The target is a winged helix-turn-helix domain-containing protein from Sphingomonas, possibly a single domain of it.

Target sequence: MTLGDLRIDPVERRVEREGRAIALLPREYALLLHLARSAGRSIAREELLAAVWGLRFDPGTNVVEVHVSRLRAKLDRGFAAPMLVTDKGRGYRLIARADPQP

The site centers on a loop that includes Leu55 and runs through Phe57 to Asn62. Around it lie Leu25 and the helical residues Arg27, Trp53, Val63, Val66, His67 and Arg70.

The binder is a nanobody, numbered sequentially along its chain.

Starting sequence: QVQLQESGGGLVQPGGSLTLSCAASGYTPGLIAFGWFRQAPGKENEGVAAISRFGAYETYADSVKGRFTISRDNAKDTVYLRMNSLKPEDTAIYYCASIAEYYYDDDEDLYWGQGTQVTVSS

The two are predicted to dock like this:
């Protein structure tokens, strides 16, 4: 699976951005994969709880926010453009759009 | 590693009461919230109640509000679910779960106990 400069191999559970390996914990990988399958759309916190944690009940915790922050730090730090966007009040979105021009 | 063990399940008559206990170990105090979940035969796992890492906030499913109470005793590392006015619809395997709230551990953020059976029947 390829999204802009991001490459995800679901068989090997490997992630690369611009050819650099990104080491993710299992929950961070599952979070990335779900966002990537819905790239460009804002995914609500409740959907992430259900799809990534299997929780159809909001426990009132920061578990989603913590993992998004960890994933963003690994995914976007050291790269020219962020890919993991917070849509305030709506959820989170993974964008495919790389730099407009070299 | 978090370890969770539920107890207190059993057979109870409709209208009766039961208190479930969840003994927890292997966690950093103040970083973990807890919840109770249940799964009835042929149904999906559903959340019942949750309590924040310091006990300040409690959340309940609409189906159990006013009947069930979650609490935690930090001195005993134990979480409780007091269930009153039990109905046949409450019959399920009840699971305790721990949910990490903070940046700290790069291990699993969600742990489940083995479950305890609650049966509400005449």
């Amino acid at each position: 699976m390829t999204l802009g400069d991001l490459r995800i191999d679901p068989v090997e559970r490997r992630v690369e951005r611009e050819g650099r390996a990104i080491a993710l914990l299992p929950r961070e990988y599952a979070l990335l994969l779900h966002l990537a399958r819905s790239a460009g759309r804002s995914i609500a916190r409740e959907e992430l709880l259900a799809a990534v944690w299997g929780l159809r009940f909001d426990p009132g915790t920061n578990v989603v926010e913590v993992h998004v922050s960890r994933l963003r730090a690994k995914l976007d730090r050291g790269f020219a453009a962020p890919m993991l966007v917070t849509d305030k009040g709506r959820g989170y979105r993974l964008i495919a759009r790389a730099d407009p021009q070299p | 590693q978090v370890q969770l063990q539920e107890s207190g399940g059993g057979l109870v008559q409709p209208g009766g009461s039961l208190t479930l206990s969840c003994a927890a170990s292997g966690y950093t105090p103040g970083l973990i919230a807890f919840g109770w979940f249940r799964q009835a035969p042929g149904k999906e796992n559903e959340g019942v109640a949750a309590i924040s890492r310091f006990g300040a906030y409690e959340t309940y499913a609409d189906s159990v509000k006013g009947r069930f109470t979650i609490s935690r005793d930090n001195a005993k590392d134990t979480v409780y679910l007091r269930m009153n006015s039990l109905k046949p619809e409450d019959t399920a395997i009840y699971y305790c779960a721990s949910i990490a709230e903070y940046y700290y551990d790069d291990d699993e953020d969600l742990y489940w106990g083995q479950g305890t059976q609650v049966t509400v029947s005449s």

All structures and outcomes here are computed predictions about the interface, and none is measured.

## Variant 1

With valine in place of Ile99, serine in place of Asp109 and isoleucine in place of Leu110, the binder is predicted to bind worse than the starting design. No reliable pose emerges. In the starting binder, Ile99 rests on the target's Pro59, Thr61 and Val63, and Leu110 on Trp53 and Leu55. Asp109 forms a salt bridge with the target's Arg27 and hydrogen bonds to Trp53 and His67. Losing that charge is one plausible cost.

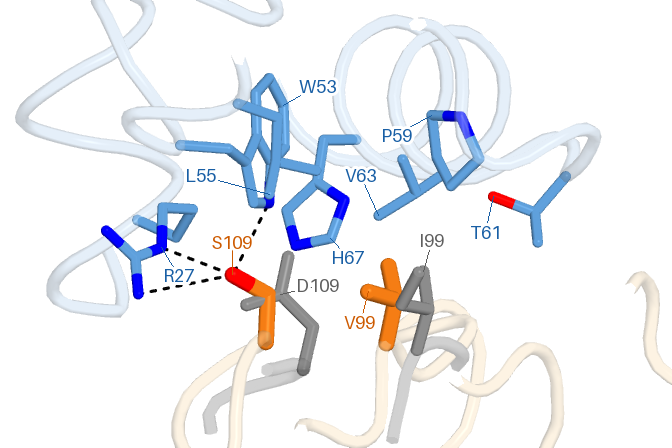
Serine at 109 and valine at 99 near the target's Arg27, Trp53 and Val63, with old side chains gray, new ones orange and target residues blue. Dashes in these pictures mark polar contacts in a single prediction; only those that persist from model to model count as bonds in the text.

## Variant 2

As far as predicted binding goes, phenylalanine in place of both Ala100 and Tyr104 is detrimental. The original CDR3 residues only graze the target's Val63 and Arg70, respectively, and the variant cannot be placed with confidence. Such faint contacts do not explain the loss.

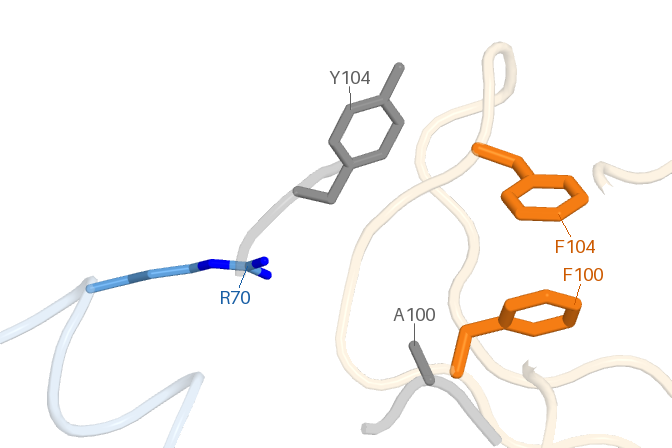
Phenylalanines at 100 and 104, with the target's Arg70.

## Variant 3

Aspartate in place of Glu108 and tryptophan in place of Leu110 yield a looser binder in the model. The pose is uncertain. The shorter acid may not reach the target's Arg27, which Glu108 pairs with, and an indole may crowd the space by Trp53 and Leu55.

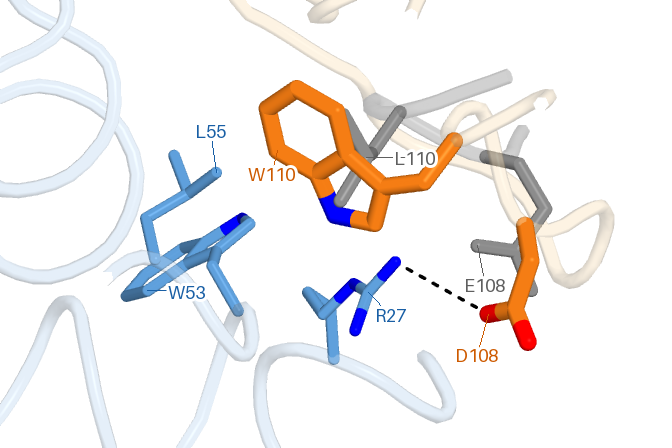
Tryptophan at 110 and aspartate at 108, with the target's Arg27, Trp53 and Leu55.

## Variant 4

The variant with glycine in place of Ala50 and arginine in place of Thr59 is expected to bind more tightly, and becomes the current lead. Both old CDR2 residues lie against the target's Phe57, and Ala50 also against Pro59. Glycine nearly gives up those contacts, while arginine reaches the target's Asp58 and Gly60, where its positive charge plausibly suits the acid. The binder's Glu101 also gains packing and a hydrogen bond at the target's Asn62.

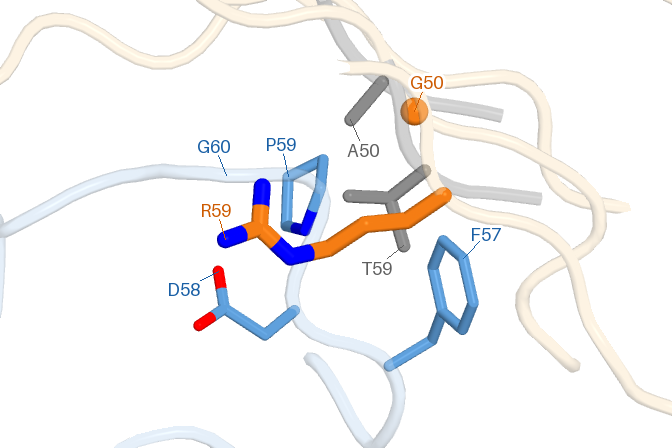
Arginine at 59 and glycine at 50 beside the target's Phe57, Asp58, Pro59 and Gly60.

## Variant 5

With isoleucine in place of Arg59 and methionine in place of Asp106, computed binding is far weaker than the current lead's. There is no dependable pose. Asp106 only brushes the target's Leu25, so suspicion falls on removing the positive charge beside the target's Asp58.

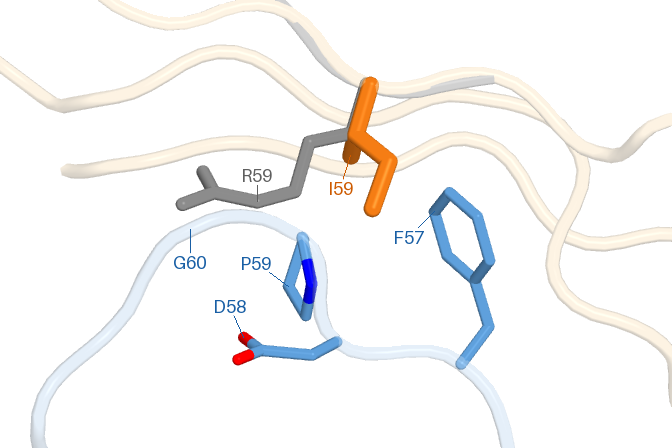
Isoleucine at 59, laid onto the earlier design's pose, with the target's Phe57 through Gly60.

## Variant 6

As for valine in place of Ala100 and tryptophan in place of Tyr103, the binder ends up with far worse predicted binding. In the current lead, Tyr103 touches and hydrogen-bonds to the target's His67, while Ala100 hardly meets Val63. The variant finds no convincing pose, perhaps because both replacements add bulk.

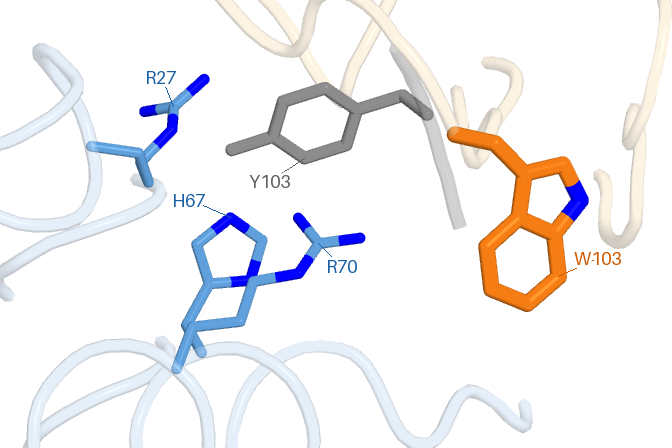
Tryptophan at 103, laid onto the earlier design's pose, with the target's Arg27, His67 and Arg70.

## Variant 7

For modelled binding, aspartate in place of Ile32, lysine in place of Ser52 and proline in place of Tyr103 are together beneficial, and all join the current lead. Ile32 makes no lasting contact, whereas Asp32 packs against the target's Thr61 and hydrogen-bonds to it and to the Asn62 backbone. Lys52 turns a glancing contact into packing and a backbone hydrogen bond at the target's Gly60.

Proline surrenders the bond to the target's His67, which is evidently dispensable here. The binder's Glu101 loses its bond to the Asn62 backbone but gains contact with Val66. The new polar bonds to the loop probably outweigh the losses.

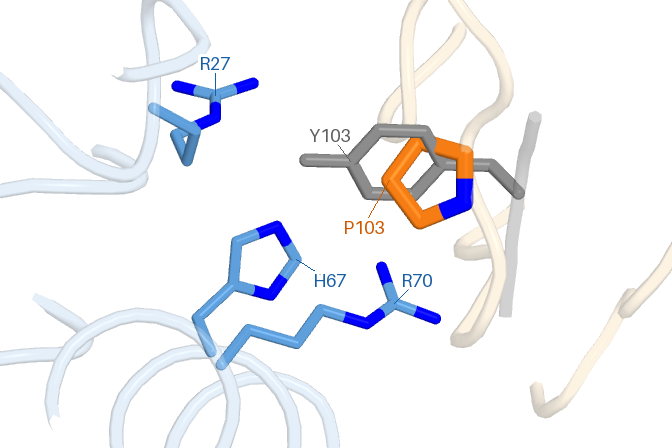
Proline at 103, with the target's Arg27, His67 and Arg70.

## Variant 8

Asparagine in place of Asp32, glutamine in place of Glu101 and aspartate in place of Tyr102 give a far looser binder by prediction. No trustworthy pose results. A neutral amide at 32 may accept hydrogen bonds from the target's Thr61 and Asn62 less well than a carboxylate. However, the changes to Glu101, which bonds to the target's Asn62, and Tyr102, which skims Arg70, could also contribute.

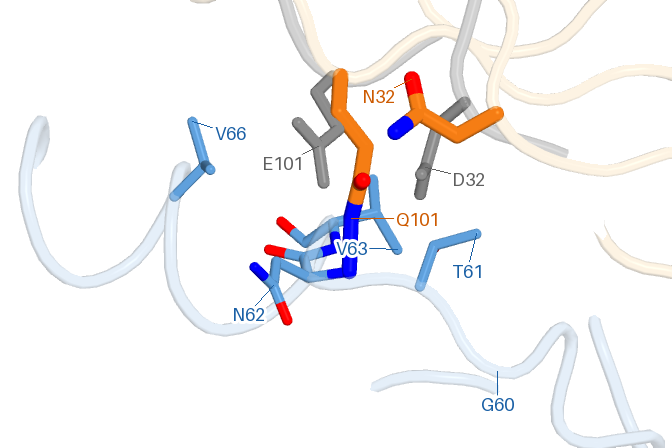
Glutamine at 101 and asparagine at 32, with the target's Thr61, Asn62 and Val66.

## Variant 9

The variant with tyrosine in place of Asp32, leucine in place of Ile51 and valine in place of Leu110 is expected to bind less tightly than the current lead. Tyrosine keeps none of the aspartate's contacts, and the shorter valine scarcely reaches the target's Leu55. Position 51 retains its bond to the target's Pro59, which involves only backbone atoms. The binder's Lys52 loses its bond to Gly60, and Glu101 moves off Val66 and onto Thr61, apparently without making up the difference.

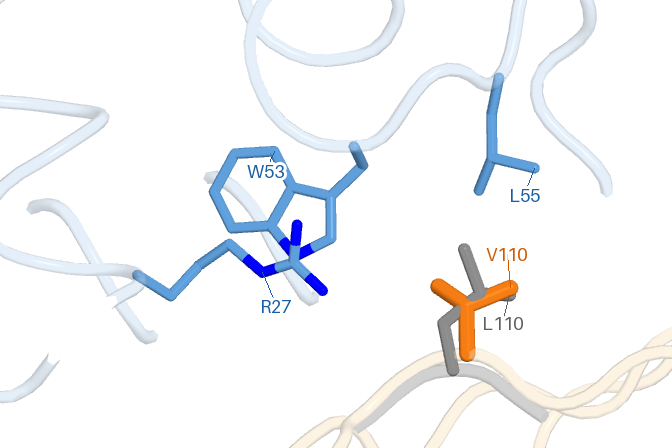
Valine at 110, with the target's Arg27, Trp53 and Leu55.

## Variant 10

With isoleucine in place of Tyr57, asparagine in place of Asp109 and lysine in place of Leu110, the binder is predicted to bind far less tightly. Its placement is unresolved. The substitutions remove a ring from the target's Gly60, neutralize the partner of Arg27 and put a charge where leucine meets the hydrophobic Leu55. Any of these could be costly.

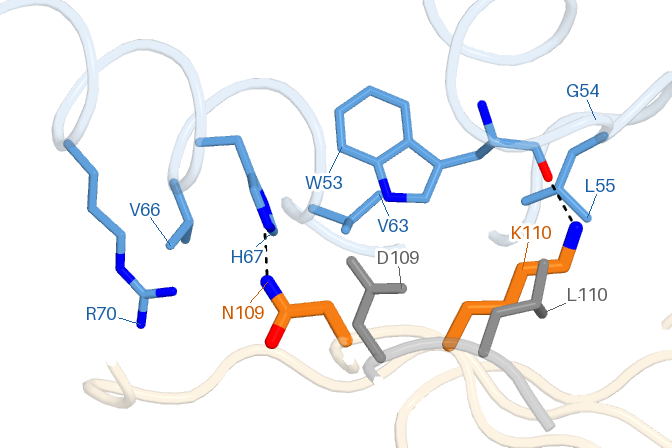
Asparagine at 109 and lysine at 110, with the target's Trp53, Leu55 and His67.

## Variant 11

With tyrosine in place of both Arg59 and Asp109, computed binding ends up far worse. The model settles on no clear pose. In the current lead these residues form salt bridges with the target's Asp58 and Arg27, respectively, and a neutral ring can reproduce neither.

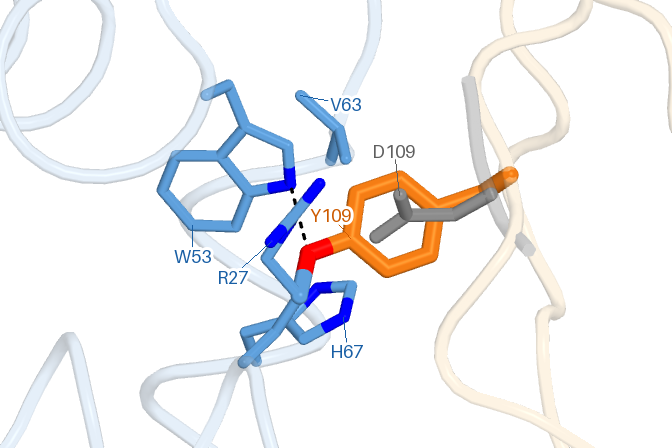
Tyrosine at 109, with the target's Arg27, Trp53, Val63 and His67.

## Variant 12

As far as expected binding goes, leucine in place of Asp32, threonine in place of Pro103 and tryptophan in place of Asp109 are highly detrimental. No credible pose appears. Pro103 makes little contact, so the likelier cause is trading two aspartates for hydrophobic groups, one at the target's Thr61 and Asn62, the other at Arg27 and Trp53.

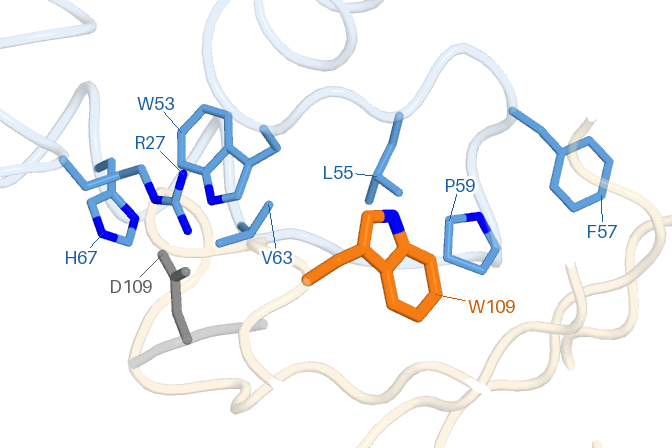
Tryptophan at 109, laid onto the earlier design's pose, with the target's Arg27, Trp53 and His67.

## Variant 13

Phenylalanine in place of Gly50, asparagine in place of Lys52 and isoleucine in place of Arg59 yield a looser predicted binder. Phe50 packs against the target's Phe57 and Pro59, and Ile59 also meets Phe57. But the bonds to the target's Asp58 and Gly60 disappear, as do the binder's Asp32 contacts with Thr61 and Asn62. Added hydrophobic packing seems a poor exchange for this polar network.

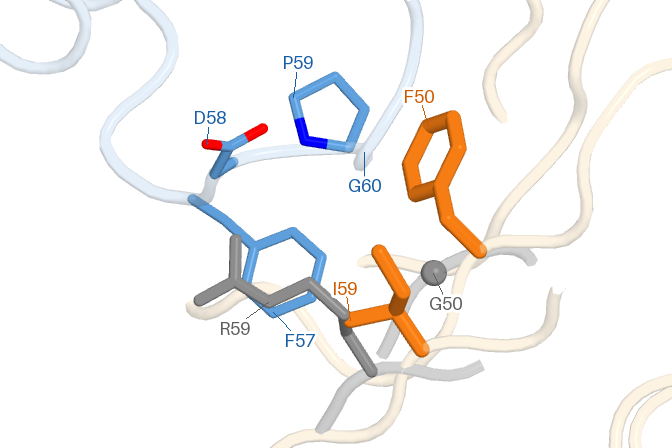
Isoleucine at 59 and phenylalanine at 50, with the target's Phe57 through Gly60.

## Variant 14

The variant with leucine in place of Arg59 and tryptophan in place of Tyr102 is modelled as binding far less tightly. It has no well-defined pose. Again the binder loses its charged partner for the target's Asp58, though the larger ring near Arg70 may share the blame.

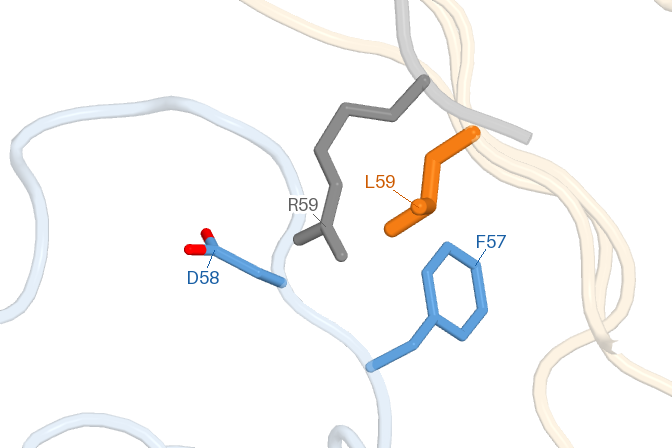
Leucine at 59, with the target's Phe57 and Asp58.

## Variant 15

With isoleucine in place of Glu101 and glycine in place of Asp105, the binder is predicted to bind more tightly, and this becomes the current lead. Isoleucine forgoes the hydrogen bond to the target's Asn62 but packs against Asn62, Val63 and Val66, a nonpolar side chain plausibly suiting the two valines. Position 105 only grazes the target's Leu25, before and after.

Elsewhere, the binder's Ala33 meets the target's Pro59, Ile99 reaches Leu55, and the Tyr102 backbone bonds to Arg70, while Lys52 loses its packing on Gly60.

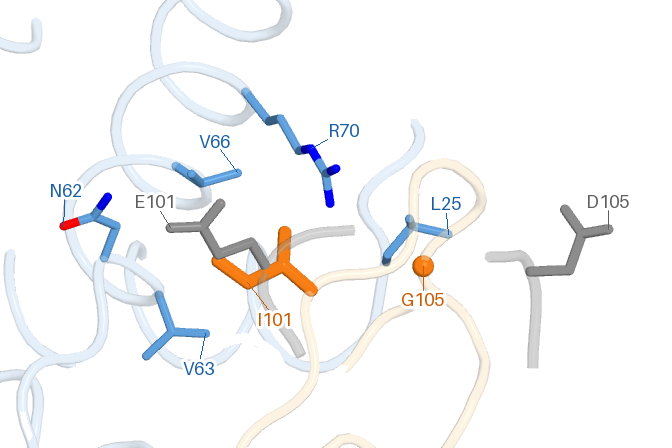
Isoleucine at 101 and glycine at 105, with the target's Leu25, Asn62, Val63 and Val66.

## Variant 16

With glutamate in place of Asp32 and aspartate in place of Gly105, predicted binding is about the same, and the current lead stands. Glutamate keeps the bonds to the target's Thr61 and Asn62, suggesting that either acid serves. Asp105 rests against the target's Leu25; the binder's Lys52 regains packing on Gly60, and Ala33 loses Pro59. Since Asp105 returns at no net cost, Ile101 probably drives the previous gain, though it is never tested alone.

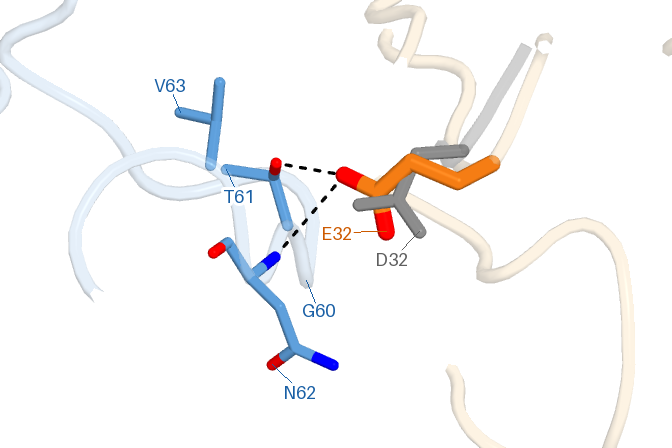
Glutamate at 32, with the target's Gly60, Thr61, Asn62 and Val63.

## What the predictions favor

The best design is variant 15, which carries Asp32, Gly50, Lys52, Arg59, Ile101, Pro103 and Gly105. It is predicted to bind far better than the start, with a confidently modelled interface.

Final sequence: QVQLQESGGGLVQPGGSLTLSCAASGYTPGLDAFGWFRQAPGKENEGVAGIKRFGAYERYADSVKGRFTISRDNAKDTVYLRMNSLKPEDTAIYYCASIAIYPYGDDEDLYWGQGTQVTVSS

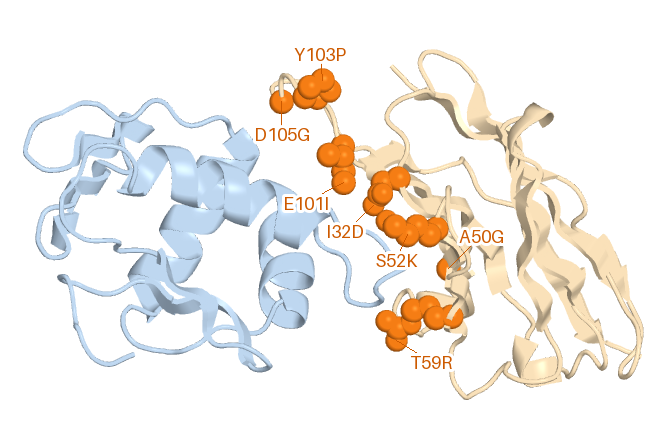
The whole final complex, with the target pale blue, the binder pale orange and side chains that differ from the start as orange spheres.

The predictions favor polar anchors around a hydrophobic center. The binder's anchors are an acid at 32 for the target's Thr61 and Asn62, lysine at 52 for the Gly60 backbone, arginine at 59 beside Asp58, and aspartate at 109 for Arg27 and Trp53. Backbone atoms at binder positions 51 and 102 add bonds to the target's Pro59 and Arg70.

In the center, the binder's Phe37, Ile99, Leu110 and Trp112 cover the target's Leu55. Ile99 also spans Pro59, Thr61 and Val63, and Ile101 suits Val63 and Val66.

The predictions disfavor uncharged replacements for Asp32, Arg59 or Asp109, any tested replacement for Leu110, and extra bulk at 100. Because every variant combines substitutions, these preferences remain inferences from the pattern as a whole.